# Substitutions in a minibinder against SdhE

This site on the FAD assembly factor SdhE from *Psychrobacter arcticus* posed a mixed chemical problem: aromatic and aliphatic side chains lay among charged and hydrogen-bonding groups. A binder had to cover nonpolar surface without stranding polar groups away from water.

Target sequence: MTINNQPEPTNEQRRIIYQARRGLKELDFYFEPYIKELYLTAEAAEQESFAQMLTHEDPDLLDYFTNQSRPEDDAMWALVNKIKTWRHSKSLS

Starting minibinder, 92 residues: SEEREREAEKAAEEHERAILNGDFETADRIFRIILTVYNEPVYYYMALMAAMFLLGDDSLDLQSEYVKAIREGDREKILESYRKLLEAARRR

The predicted pose of the binder on its target:
Amino acid sequence: MTINNQPEPTNEQRRIIYQARRGLKELDFYFEPYIKELYLTAEAAEQESFAQMLTHEDPDLLDYFTNQSRPEDDAMWALVNKIKTWRHSKSLS
Amino acid sequence: SEEREREAEKAAEEHERAILNGDFETADRIFRIILTVYNEPVYYYMALMAAMFLLGDDSLDLQSEYVKAIREGDREKILESYRKLLEAARRR
Repeated sequence: MTINNQPEPTNEQRRIIYQARRGLKELDFYFEPYIKELYLTAEAAEQESFAQMLTHEDPDLLDYFTNQSRPEDDAMWALVNKIKTWRHSKSLS
Repeated sequence: SEEREREAEKAAEEHERAILNGDFETADRIFRIILTVYNEPVYYYMALMAAMFLLGDDSLDLQSEYVKAIREGDREKILESYRKLLEAARRR
């Protein structure tokens, strides 16, 4: 039904997309719009930062997305905020 | 049910739009429905995340109080702390 206009993922990118699906609705709510719409066309450095973010535990990730803590890496923190902003921009549009 | 879950997601999205548009009366009304009818952590987190866009780093203690209430599963504290967040957003 929904047509995905993203490029075809590589095997490595498919692995990252699988890892992004955490099974925790709170996280999937943020990660799903990102992997569907932004991840595959992001700059390589951003894709690597996202892959590194997904190695963090779900409680830590939820803390990042709820402003309870932030990751040490500034690029990763910027990416958290980009993902949050993207999810909310979809609600306004 | 799937239909109920879709309705809850729509309510959470409408709450978010209300917050971002400064319609705090509508936001409060929808949040009470989220609290009394759906009562799932994901919708409480979506409500917080909407409020955080208005508040930014303002009121971090109130944001943490709200998260604590969610983690404890205490619906009275969730409502009380939500109302504090809403009032902080209204004063902006």

All structures and binding outcomes here were computational predictions, not laboratory measurements. Each round modified the parent, the best design so far. Residues belong to the binder unless assigned to the target.

## Round 1: Asn21Ser, Met49Phe, Tyr66Phe

These substitutions modified the starting binder, and its predicted affinity rose sharply. On helix 3, Met49 had touched target Tyr30, whereas Phe49 also reached target Glu26, Phe29, Phe65 and Thr66. Positions 21 and 66 made no lasting contact, so the ring's broad nonpolar face was the likeliest cause, though it was not tested alone. All three were carried forward.

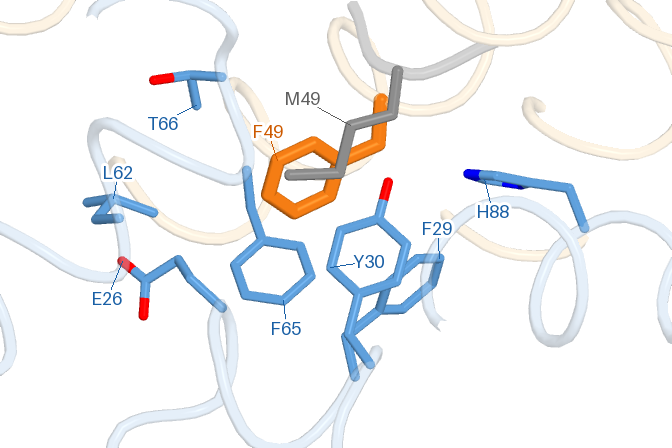
Met49Phe, old side chain gray and new orange, with target residues including Phe29, Tyr30 and Phe65 in blue. Each close-up shows one of several predicted models, with close polar atoms joined by dashes; some don't hold up in repeat predictions, and the text doesn't count them.

## Round 2: Glu16Asp, Phe49Asn, Val67Gln

In this variant, the predicted interaction was greatly weakened. The binder could not be placed reliably, leaving its contacts unknown. Shortening Glu16 on helix 1 may have strained its salt bridge to target Arg87, while asparagine offered much less packing surface than Phe49.

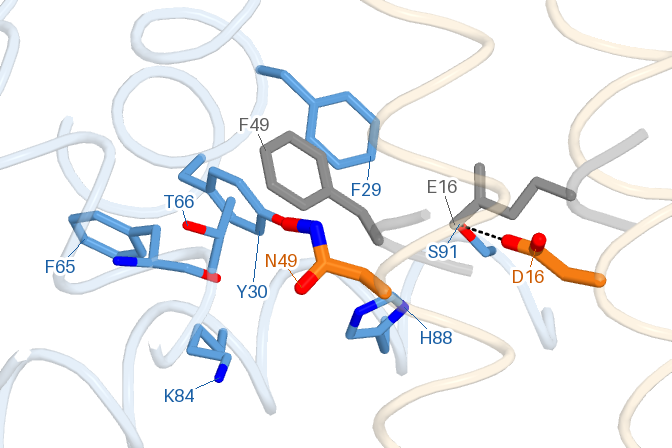
Phe49Asn and Glu16Asp, with target Phe29, Tyr30, His88 and Ser91.

## Round 3: Glu16Lys, Leu20Tyr, Val67Ser

With these substitutions in place, the binder was predicted to fall far below the parent. No dependable arrangement emerged. Lysine would put positive charge near target Arg87, and tyrosine might crowd target Leu92, which Leu20 had touched; neither effect was isolated.

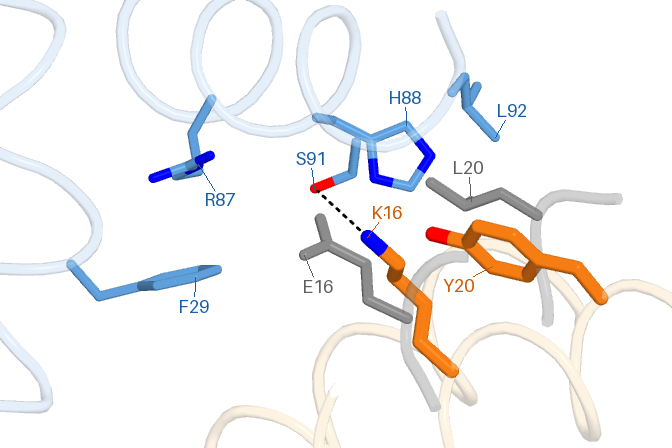
Glu16Lys and Leu20Tyr, with target Arg87, His88, Ser91 and Leu92.

## Round 4: Met52Ala, Arg71Lys, Tyr82Phe

These substitutions left predicted affinity higher, and the variant became the parent. On helix 3, Met52 had rested against target Thr66 and Asn67; alanine only grazed the latter. Lys71 lost arginine's salt bridge to target Asp63, and position 82 stayed off the interface. However, the Gly56 backbone gained a hydrogen bond to target Asn67, Leu20 reached target His88, and Phe53 reached target Lys84. Less bulk at 52 may have let the surfaces settle together.

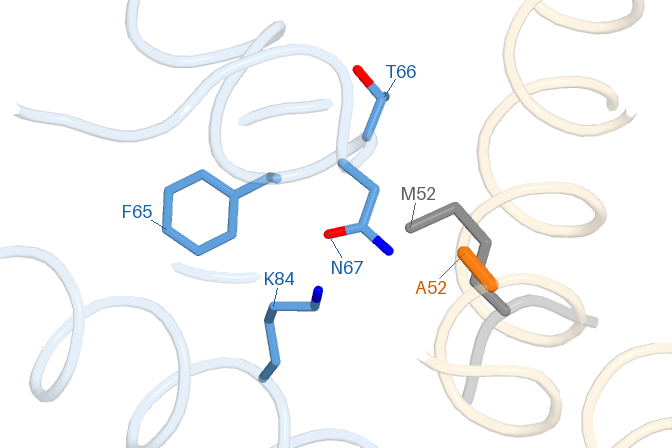
Met52Ala, with target Thr66, Asn67 and Lys84.

## Round 5: Val42Trp, Phe49Gln, Ser64Tyr

Relative to the parent, these substitutions scarcely altered the predicted association and were not kept. Gln49 packed less widely than phenylalanine but hydrogen-bonded to the target's Glu26 backbone. Trp42 retained contact only with target Lys25, and Tyr64 traded a hydrogen bond to target Gln68 for packing. Gains may have offset losses; in this combination, a ring at 49 was dispensable.

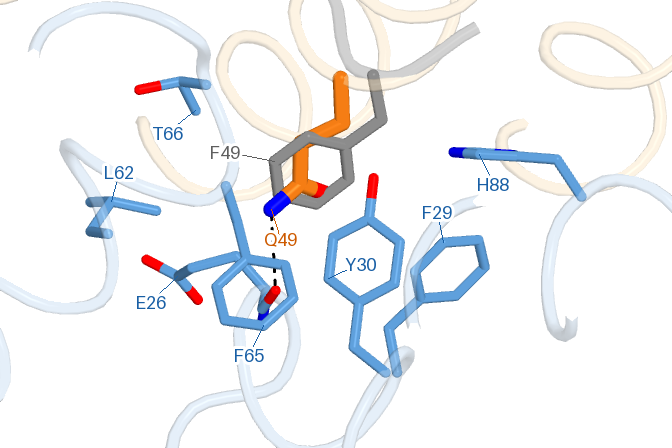
Phe49Gln, with target Glu26, Tyr30 and Thr66.

## Round 6: Met46Gln, Ala52Met

The binder received this pair, and its computed affinity fell steeply. Gln46 still lay against target Phe29, but a polar amide probably suited that ring less than methionine had. Met52 regained its earlier contacts, while target His88 lost its hydrogen bond with Glu16 and its packing with Leu20. Either substitution could have been responsible.

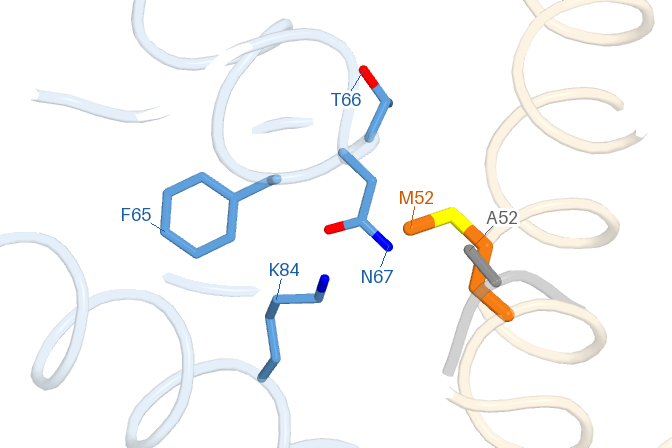
Ala52Met, with target Thr66, Asn67 and Lys84.

## Round 7: Phe49Tyr, Ser64Tyr, Lys71His

In this variant, the modelled interaction was weakened. Tyr49 hydrogen-bonded to the target's Glu26 backbone but no longer reached target Leu62, and His71 made no stable contact. Hydrogen bonds from position 64 to target Gln68 and from Gly56 to target Asn67 disappeared, perhaps outweighing the new one.

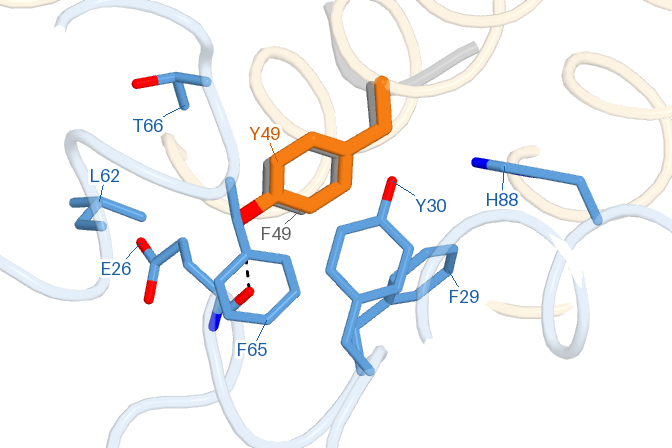
Phe49Tyr, with target Glu26, Phe29, Tyr30 and Leu62.

## Round 8: Leu20Ile, Ser64Leu

Carrying this pair, the binder was predicted to underperform the parent by a wide margin. Ile20 kept leucine's partners, target His88 and Leu92. On helix 4, Leu64 merely brushed target Gln68, to which serine had hydrogen-bonded. That loss may have mattered, as may isoleucine's β-branching, which helices accommodate less readily.

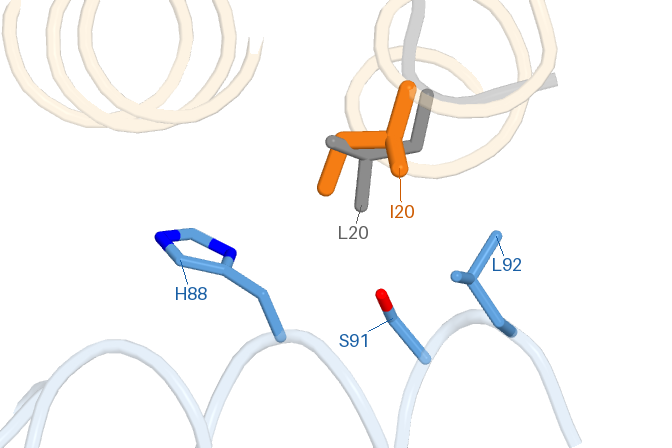
Leu20Ile, with target His88, Ser91 and Leu92.

## Round 9: Phe53Asn, Gln63Ser, Ser64Asn

These substitutions left expected affinity far lower, with no trustworthy bound structure. In the parent, Phe53 had covered target Lys84, Thr85 and His88, while Gln63 and Ser64 hydrogen-bonded to target Asn67 and Gln68. Disturbing both patches probably removed too much support.

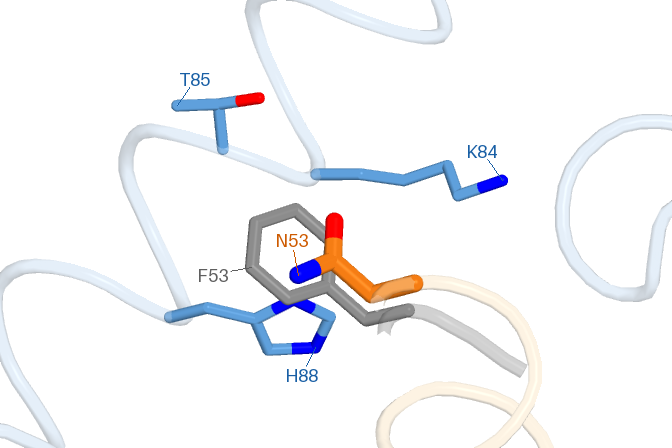
Phe53Asn, with target Lys84, Thr85 and His88.

## Round 10: Arg32Lys, Met46Leu

Compared with the parent, this pair slightly strengthened the predicted association and was carried forward. Position 32 on helix 2 remained out of contact, and Leu46 met target Phe29 just as methionine had. The pairing stayed hydrophobic, but the contacts did not explain the small gain.

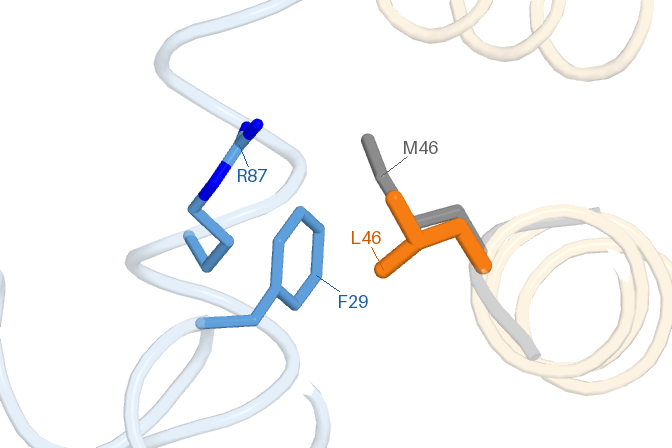
Met46Leu, with target Phe29 and Arg87.

## Round 11: Leu20Ile, Tyr45His

These substitutions altered the binder, and its predicted affinity fell. Ile20 again preserved leucine's contacts. On helix 3, His45 gained a hydrogen bond to target Glu26 but gave up tyrosine's packing against target Leu62 and Thr66. The smaller ring may have covered too little, although isoleucine could also have contributed.

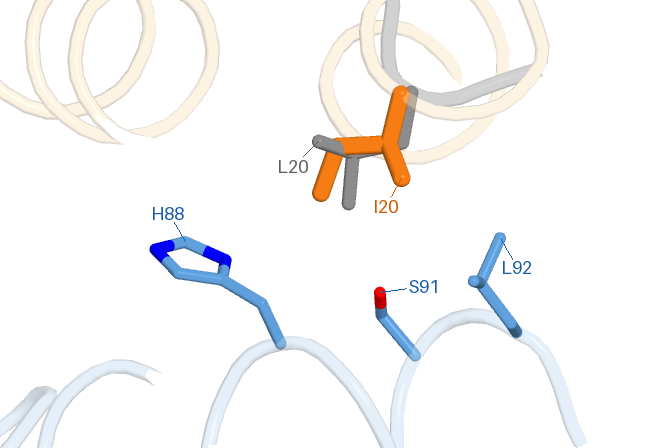
Leu20Ile, with target His88, Ser91 and Leu92.

## Round 12: Glu16Ser, Phe53Glu, Val67Gln

In this variant, the computed interaction was severely weakened, and the binder's placement became uncertain. Serine could not reproduce Glu16's salt bridge with target Arg87, and glutamate put a charge where Phe53 had supplied nonpolar packing. Both were plausible costs.

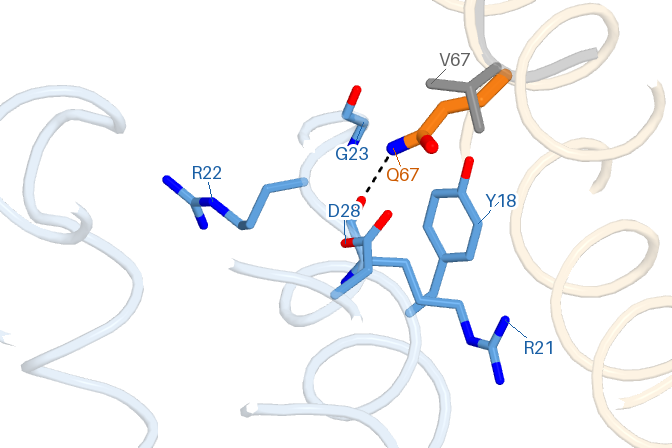
Val67Gln, with the parent superimposed on the new pose, and target Tyr18, Arg21, Arg22 and Asp28.

## Round 13: Glu16Phe, Ala50Glu, Ala52Asp

With these in place, the binder was predicted to trail the parent badly. Phe16 touched target Ser91 but lost glutamate's polar bonds to target Arg87, His88 and Ser91. Glu50 found no regular partner. Asp52 formed a salt bridge with target Lys84 and a hydrogen bond with target Asn67, apparently too little compensation, especially as Leu20 also lost its packing.

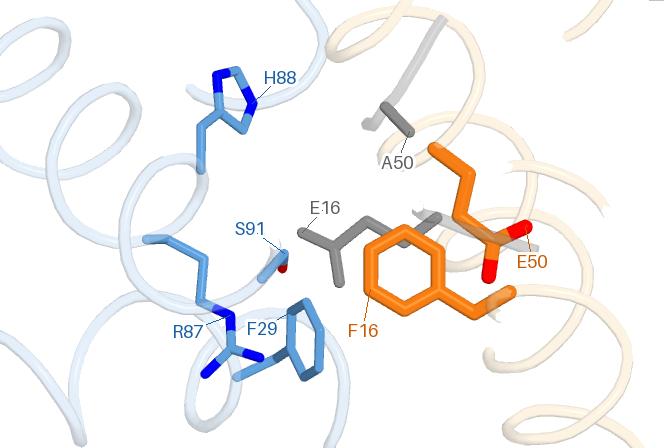
Glu16Phe and Ala50Glu, with target Arg87, His88 and Ser91.

## Round 14: Leu48Phe, Ala52Asp

This pair left modelled affinity lower. Phe48, like leucine, leaned on target Thr66, and Asp52 again paired with target Lys84. Meanwhile Phe49 lost target Leu62 and Phe65, and Phe53 lost target Lys84. Charged groups must shed water to pair, so the bridge may not have repaid the lost packing.

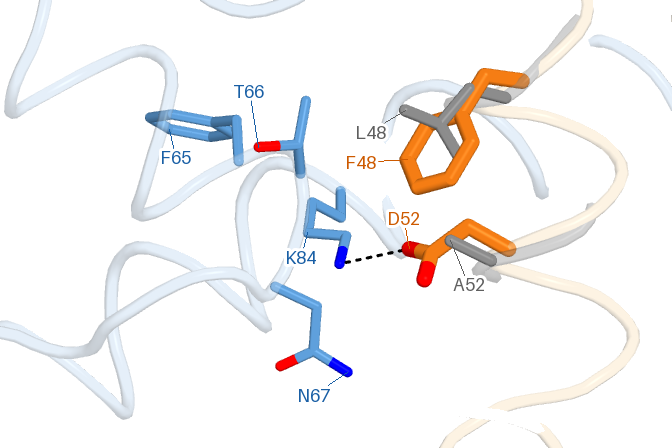
Ala52Asp and Leu48Phe, with target Phe65, Thr66 and Lys84.

## Round 15: Gln63Asn, Val67Thr

Relative to the parent, these substitutions made little difference to the predicted association and were not retained. Position 63's hydrogen bond moved from target Asn67 to the target's Thr66 backbone. Thr67 replaced valine's packing against target Gln68 with a hydrogen bond, while Ser64 lost its own. This target loop seemed to accept alternative polar arrangements.

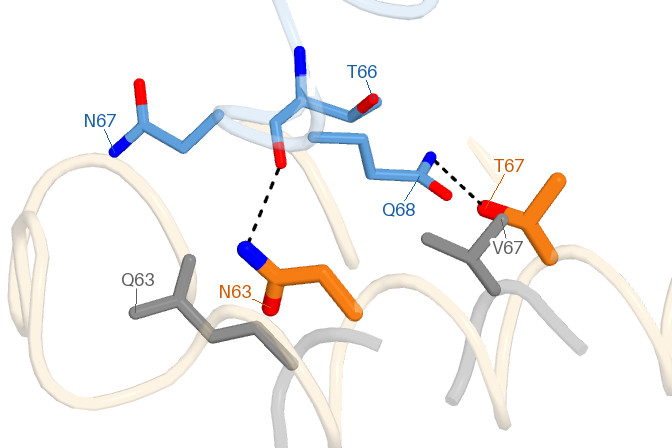
Gln63Asn and Val67Thr, with target Thr66, Asn67 and Gln68.

## Round 16: Glu16Leu, Arg17Lys, Ser64Gln

The binder took these substitutions, and its predicted affinity dropped sharply. Leu16 lacked glutamate's salt bridge and hydrogen bonds, only skimming target Phe29 and Ser91. Lys17 lost a marginal contact, while Gln64 hydrogen-bonded to the target's Asn67 backbone. The missing carboxylate was the leading suspect, since every variant without Glu16 fared far worse, though each carried other changes.

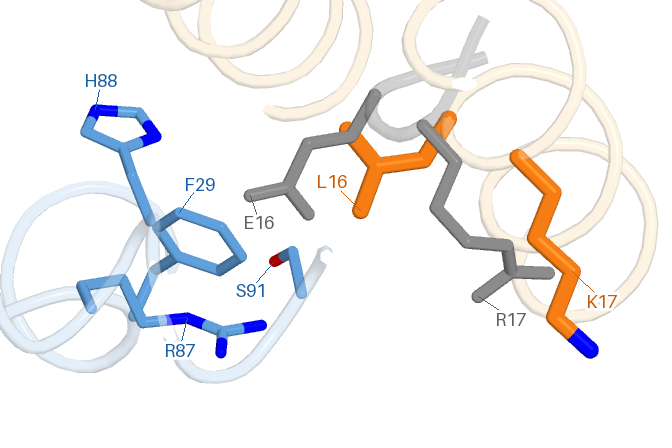
Glu16Leu and Arg17Lys, with target Phe29, Arg87, His88 and Ser91.

## The final design

The best design came from round 10 and was predicted to bind far better than the start. It carried Asn21Ser, Arg32Lys, Met46Leu, Met49Phe, Met52Ala, Tyr66Phe, Arg71Lys and Tyr82Phe.

Final sequence: SEEREREAEKAAEEHERAILSGDFETADRIFKIILTVYNEPVYYYLALFAAAFLLGDDSLDLQSEFVKAIKEGDREKILESFRKLLEAARRR

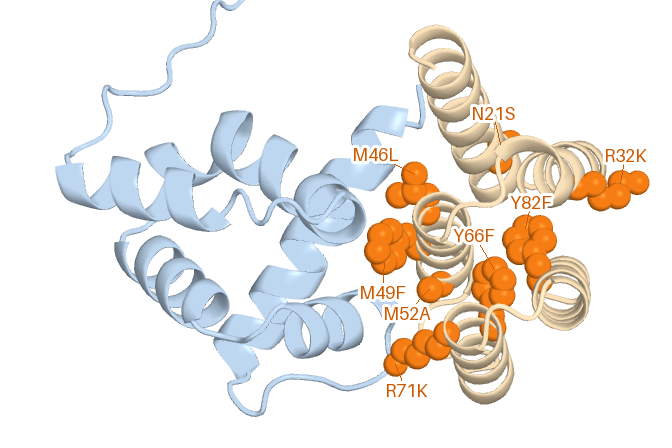
The final complex, target pale blue and binder pale orange, with side chains differing from the start as orange spheres.

## What this target wanted

Because substitutions always came together, preferences at single positions remained inferences. The predictions favored a largely hydrophobic helix 3: Phe49 across the target patch around Phe29, Tyr30 and Phe65, Leu46 against target Phe29, Tyr45 reaching target Leu62, and Phe53 against target Lys84, Thr85 and His88. Small, uncharged alanine suited position 52.

Around that core, they favored Glu16 facing target Arg87, His88 and Ser91, Leu20 beside target Leu92, and polar groups at 63 and 64 for the target's Asn67–Gln68 loop. They disfavored designs that replaced Glu16, made 46 or 53 polar, put isoleucine at 20, or added bulk or charge at 52, even when a new salt bridge formed.